Nanobody substitutions at a mixed polar and nonpolar surface of ALG13

The surface this nanobody covers is made of helices, strands and loops near the N-terminus of its target, where charged side chains lie beside histidines and nonpolar residues. The target is the UDP-N-acetylglucosamine transferase subunit ALG13 from Rhizobiaceae. All structures and binding outcomes here are computed predictions, not laboratory measurements.

Target sequence: MIFVTVGSVMPFNRLIETMDRWAAARPEVKVFAQIGGGDEPHHMRWARSVTPAEFADLVAKSTIIVAHAGMGSIISAAEAGKTIVILPRFASLKEHTTDHQVHTAKRFMDRPGIHVAMSDNELPEAIDAAMSSVGAAHQLLPRTAPDAFVARIRAVLLSGASARQSNQS

Starting nanobody: EVQLVESGGGLVQAGGSLGLSCSASGLTFSDAWMGWYRQAPGKQREFVARISRDGHTSYADTVKGRFTISRDNAKNTVYLQMNSLKPEDTAVYYCSSESRPFGEYWGQGTLVTVSS

Here is the predicted structure of the unmutated complex.
């Protein structure tokens, strides 16, 4: 199963529509999408929101996660030892108020267990690569991510908070 | 407890038709995605058809145009109408469900045999 999440109530139709087309070509693959306020897909199961318990269950049952480039989704995948594919929201497309997710995606390029698509055109290839990497005999992400990897993700969060705090004064 | 019970399997001549049904209990059927899978002897279980809670359908390429999935929410039942049957359609057919609580649920299967 693939778990797709847009992270919030805000629509991310570019992600959902691309995933819906990917899933349509592969009807044997089970996909569940948390879509927020977005348009309803036709080829994957969906809900607008999930409870924290449902989220944890979907992560645990997933083969890979496909998500917006939000730190919550990246951390959740790392803590569960799951491979994640991320697509950043763009401010220019009114998907977010800032380009924070573009910066997040760039910081995690070439990280083991994180596949980055910088555009929706790149997303199908990134998903296929992520699926192939999980199918290999080698596990890239253990059930619990190594402490150094989790610590590095948290350090990115703390450096962002520090920069924001210094700008307020 | 979620229960899925298939019926309608049997022996049919090639070129013939057969209708399968699956009764569901222990789930909120109107929210469920329902599907049909099949397994021929010595082969892996393969996808046949799926229907969303809103009635959108998907089919394996091998059955498109011959098989029709439908649902009746009042009866908690999903159907598979199989037309223009071929010997290659011989398999055990399984009903499946994806619903809340999240999980994959399966029936026991019904045998369909297509003779030439």
């Amino acid at each position: 199963m693939i778990f797709v999440t847009v992270g919030s109530v805000m629509p991310f139709n570019r992600l959902i529509e691309t995933m819906d087309r990917w899933a349509a070509a592969r009807p044997e693959v089970k996909v569940f999408a948390q879509i927020g306020g977005g348009d309803e897909p036709h080829h994957m199961r969906w809900a607008r929101s999930v409870t924290p318990a449902e989220f944890a269950d979907l992560v645990a049952k997933s083969t890979i996660i496909v998500a917006h480039a939000g730190m919550g989704s990246i951390i959740s995948a790392a803590e569960a030892g799951k491979t994640i594919v991320i697509l950043p929201r763009f401010a220019s497309l009114k998907e977010h108020t800032t380009d924070h997710q573009v910066h997040t995606a760039k910081r995690f390029m070439d990280r083991p267990g994180i596949h980055v698509a910088m555009s929706d055109n790149e997303l199908p290839e990134a998903i296929d690569a992520a699926m192939s990497s999980v199918g290999a005999a080698h596990q890239l992400l253990p059930r619990t991510a190594p402490d150094a990897f989790v610590a590095r993700i948290r350090a990115v969060l703390l450096s962002g908070a520090s920069a924001r705090q210094s700008n307020q004064s | 407890e979620v229960q899925l019970v298939e019926s309608g399997g049997g022996l049919v001549q090639a070129g013939g038709s057969l209708g399968l049904s699956c009764s569901a209990s222990g789930l909120t059927f109107s929210d469920a995605w329902m599907g049909w899978y099949r397994q021929a002897p010595g082969k892996q279980r393969e996808f046949v058809a799926r229907i969303s809670r809103d009635g959108h359908t998907s089919y394996a390429d091998t059955v498109k145009g011959r098989f029709t999935i439908s649902r009746d929410n009042a009866k908690n039942t999903v159907y598979l109408q199989m037309n223009s049957l071929k010997p290659e359609d011989t398999a055990v057919y399984y009903c499946s469900s994806e619903s809340r609580p999240f999980g994959e649920y399966w029936g026991q299967g019904t045998l369909v045999t297509v003779s030439s």

Numbering runs sequentially along each chain, not by an antibody scheme. Each design is made from and compared with the reference, the best design so far. The first reference is the starting nanobody, which has no reliably predicted pose, so its contacts are unknown.

The first design combines Ser58→Trp + Glu98→Phe + Ser99→Asp, putting aromatic rings into the binding loops CDR2 and CDR3. It is a weaker predicted hit than the reference. Its placement remains uncertain, so contacts cannot explain the loss.

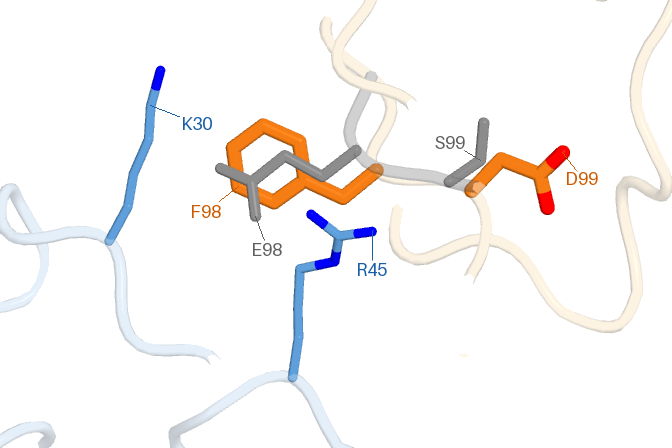
Glu98→Phe + Ser99→Asp near target Lys30 and Arg45, with old side chains gray, new ones orange and target residues blue. These views use one predicted model apiece and draw its polar contacts as dashes; some don't hold up in repeat predictions, and the text doesn't count them.

Arg50→Ile + Arg53→Leu + Phe102→Leu removes two positive charges from CDR2 and a ring from CDR3. Modelled with the target, this variant is seemingly a weaker binder. The aliphatic replacements bring no dependable pose.

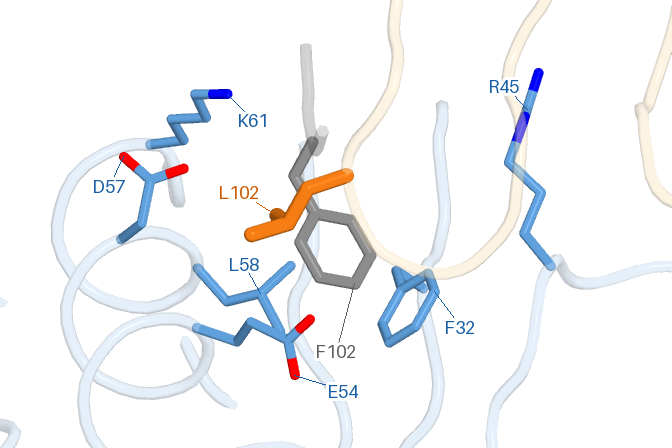
Phe102→Leu with target Phe32, Arg45, Glu54, Asp57, Leu58 and Lys61.

Arg50→Tyr + Phe102→Glu gives CDR2 a ring and CDR3 an acid. Once both are in the sequence, predicted affinity is lower. There is no trustworthy interface from which to infer a cause.

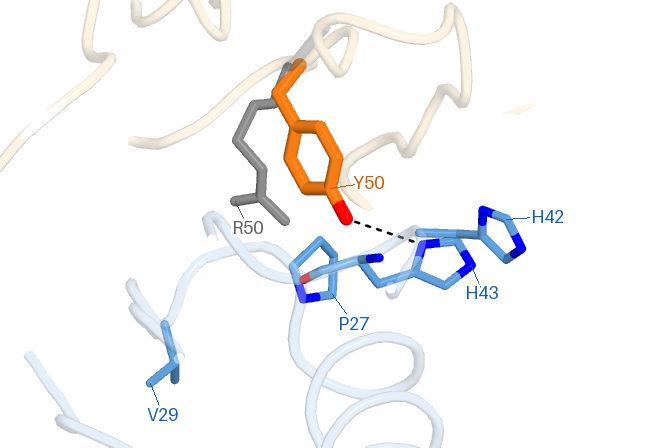
Arg50→Tyr with target Pro27, Val29, His42 and His43.

His56→Gln + Gly103→Trp puts an amide in CDR2 and a bulky ring in place of a flexible CDR3 glycine. This binder is computed to be a weaker hit than the reference, and its position on the target is unresolved.

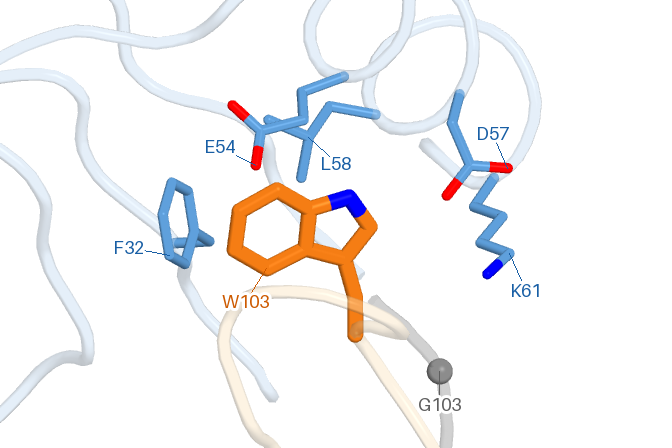
Gly103→Trp with target Phe32, Glu54, Asp57, Leu58 and Lys61.

Glu98→Lys + Ser99→Arg + Phe102→Ile makes CDR3 markedly more positive. The modelled variant appears to bind more weakly. With its pose in doubt, the loss cannot be traced to a particular charge.

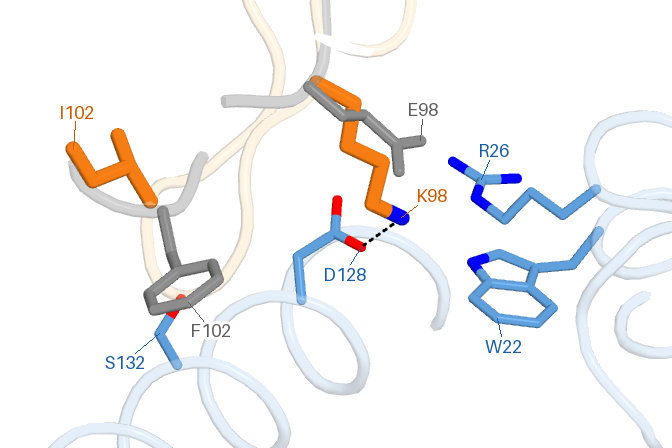
Glu98→Lys + Phe102→Ile with target Trp22, Arg26, Asp128 and Ser132, the old binder laid onto the new pose.

Arg50→Tyr + Ser58→Tyr places two tyrosines in CDR2. With them, affinity is expected to fall. Although tyrosine is common at antibody interfaces, this pair yields no credible pose.

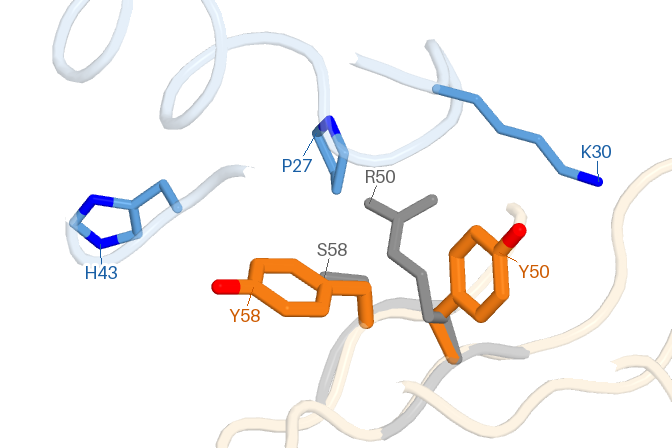
Arg50→Tyr + Ser58→Tyr with target Pro27, Lys30 and His43, the old binder laid onto the new pose.

Glu98→Asp shortens a CDR3 acid by one carbon while keeping its charge. The result is a weaker predicted hit than the reference, again without reliable contacts to explain it.

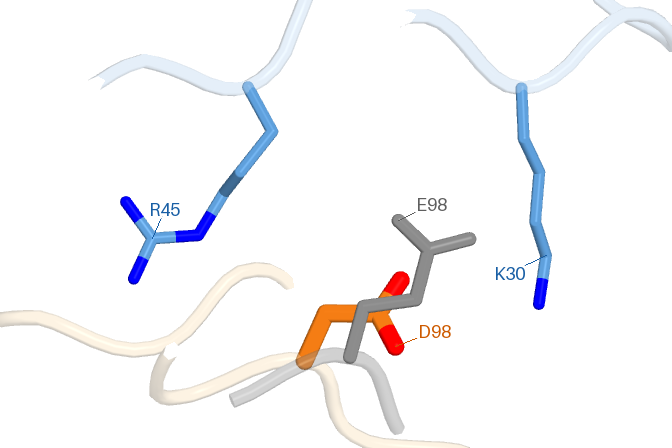
Glu98→Asp with target Lys30 and Arg45.

Ser99→Glu + Glu104→Tyr moves a negative charge along CDR3 and adds a ring. In the modelled complex, this variant seems a weaker binder. Where it sits remains unclear.

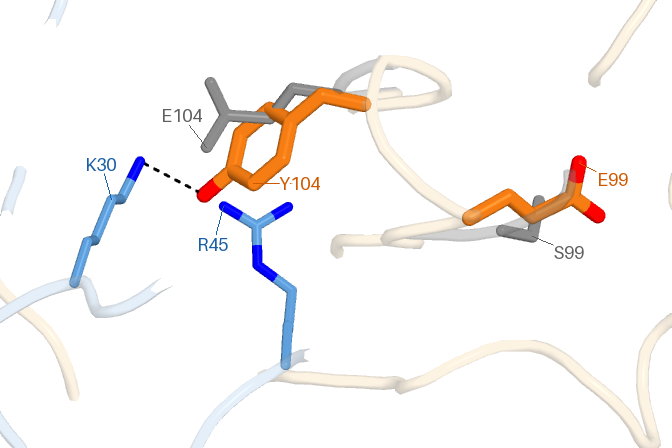
Ser99→Glu + Glu104→Tyr with target Lys30 and Arg45, the old binder laid onto the new pose.

His56→Tyr exchanges a small CDR2 ring in the starting nanobody for a larger one. Once it is in the sequence, predicted affinity is higher, and this design becomes the reference. A well-defined pose emerges, with Tyr56 resting against target His42. The broader aromatic face probably offers better packing than histidine does.

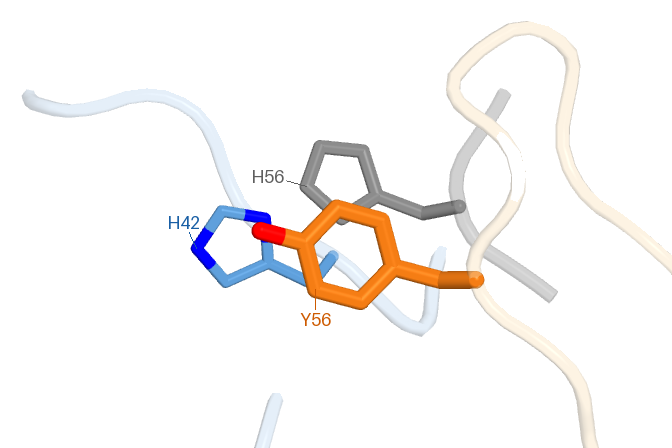
His56→Tyr with target His42.

Trp33→Phe shrinks a CDR1 residue that lies against target His43, Met44 and Arg45. This binder is a weaker predicted hit than the reference, and the pose becomes uncertain again. Tryptophan's double ring likely spans this stretch in a way that a single ring cannot.

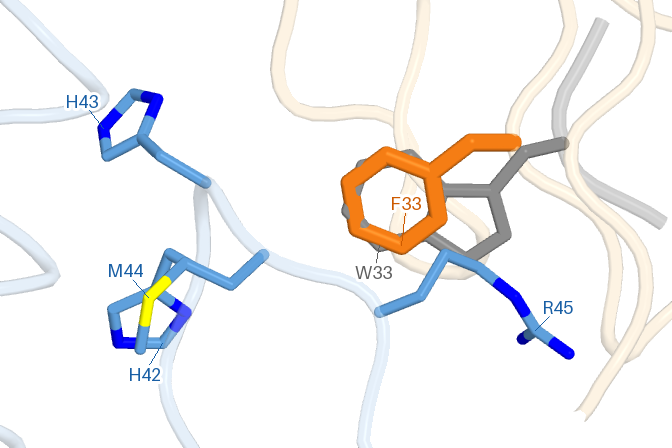
Trp33→Phe with target His42, His43, Met44 and Arg45.

Ser58→Ile enlarges a CDR2 residue that sits against target Pro27. Modelled with the target, the variant is seemingly a far weaker binder and can no longer be placed reliably. Room beside the proline may be limited, which would also fit the earlier losses in designs carrying tryptophan or tyrosine here.

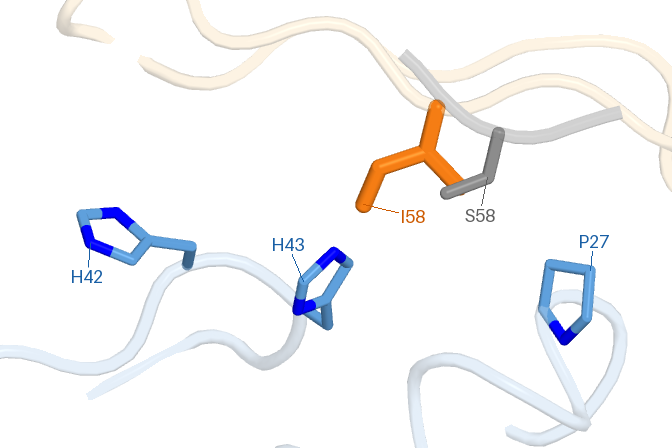
Ser58→Ile with target Pro27, His42 and His43.

Ser58→Gly + Glu98→Asp + Pro101→Val alters both CDR2 and CDR3. In the reference, Ser58 touches target Pro27, Glu98 packs against and forms salt bridges with target Lys30 and Arg45, and Pro101 has no persistent contact. With all three substitutions, predicted affinity is far higher, and this design becomes the reference.

Gly58 only grazes Pro27. Asp98 keeps both salt bridges but stops packing against Lys30, Val101 finds no lasting partner, and binder Phe102 loses a backbone hydrogen bond to target Lys61. These contacts do not explain the gain. Less bulk at 58 or the removal of a rigid proline may let the loops settle better, but no substitution can be credited individually. Glu98→Asp alone is unfavorable in the starting nanobody, so it either acts differently here or is outweighed by its companions.

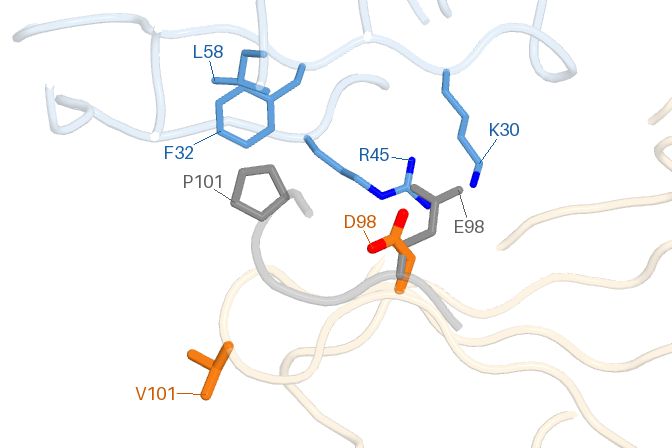
Glu98→Asp + Pro101→Val with target Lys30, Phe32, Arg45 and Leu58.

Tyr56→Gln replaces a ring that now lies against both target His42 and His43. This binder is predicted to be a far weaker hit than the reference. Gln56 retains His43 but loses His42. Since tyrosine outperforms both histidine and glutamine, a broad aromatic surface seems to suit this pair of target rings.

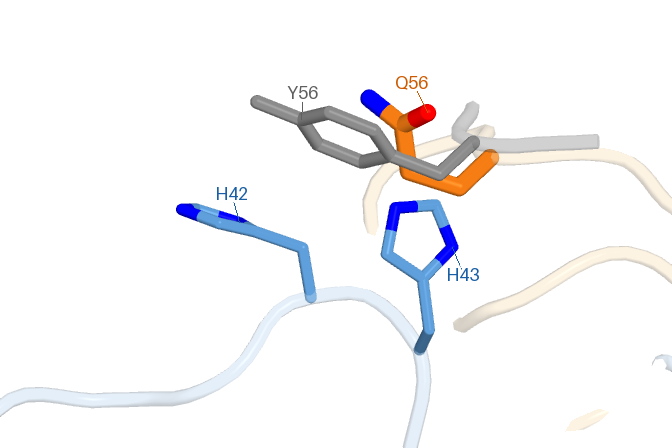
Tyr56→Gln with target His42 and His43.

Phe102→Leu changes a CDR3 residue with no consistent target contact in the reference. The modelled variant is seemingly no different as a binder, and the reference keeps phenylalanine. Leu102 is likewise unengaged, which probably explains the tolerance.

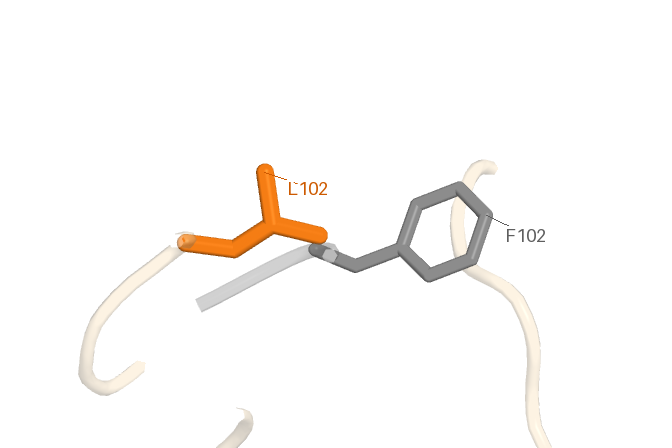
Phe102→Leu, with no target residue close enough to be drawn.

Arg100→Gly + Gly103→Ser relocates a glycine within CDR3. Arg100 forms a salt bridge with target Glu54, while Gly103 has no regular partner. Once both substitutions are in, predicted affinity is higher, and this design becomes the reference.

Gly100 and Val101 now make backbone hydrogen bonds to target Arg45. Val101 also packs against target Glu54, and Phe102 against target Met1. Ser103 makes no stable contact, and Asp98 gives up its salt bridge to Arg45. Glycine at 100 may let the loop lie closer to the target, repaying the lost salt bridges with backbone bonds and packing, though its effect cannot be separated from that of Ser103.

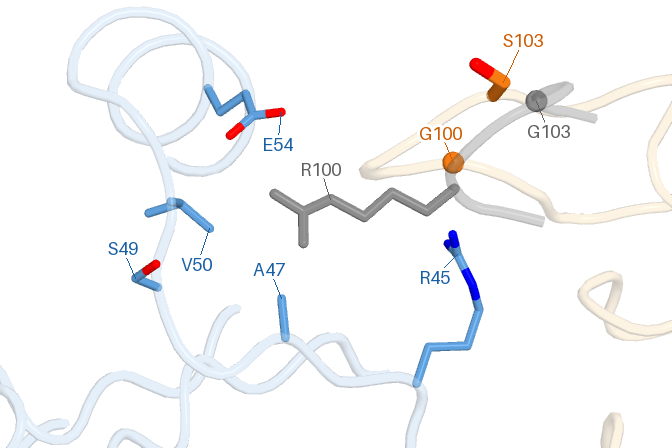
Arg100→Gly + Gly103→Ser with target Arg45, Ala47, Ser49, Val50 and Glu54.

The best design overall carries His56→Tyr + Ser58→Gly + Glu98→Asp + Arg100→Gly + Pro101→Val + Gly103→Ser. It is predicted to bind far better than the start, with a confidently modelled interface.

Final sequence: EVQLVESGGGLVQAGGSLGLSCSASGLTFSDAWMGWYRQAPGKQREFVARISRDGYTGYADTVKGRFTISRDNAKNTVYLQMNSLKPEDTAVYYCSSDSGVFSEYWGQGTLVTVSS

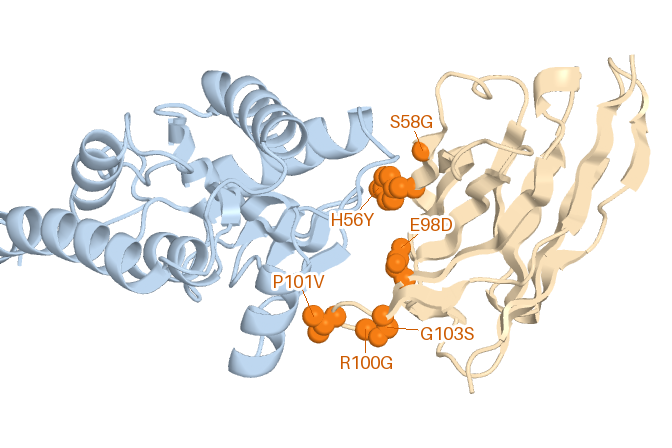
The whole final complex, with the target pale blue, the binder pale orange and side chains that differ from the start as orange spheres.

For this target, the predictions favor large aromatic residues over its His42 to Arg45 stretch: binder Trp33 along its length and Tyr56 against the two histidines. Beside target Pro27, they favor a small residue at binder position 58. Framework Phe47 rests on that proline and target Glu28, while binder Arg50 touches the proline and hydrogen bonds to its backbone. Every design replacing Arg50 fares worse, although none changes it alone.

In CDR3, the favored arrangement has acids at 98 and 104 pairing with target Lys30, and the backbone of residues 99 to 101, with glycine in the middle, bonding to target Arg45. Nonpolar side chains complete it, with Val101 against target Phe32, Glu54 and Leu58, and Phe102 against target Met1 and Lys61. The predictions argue against shrinking the ring at 33, removing it at 56, adding bulk at 58, or assuming that every salt bridge must be preserved.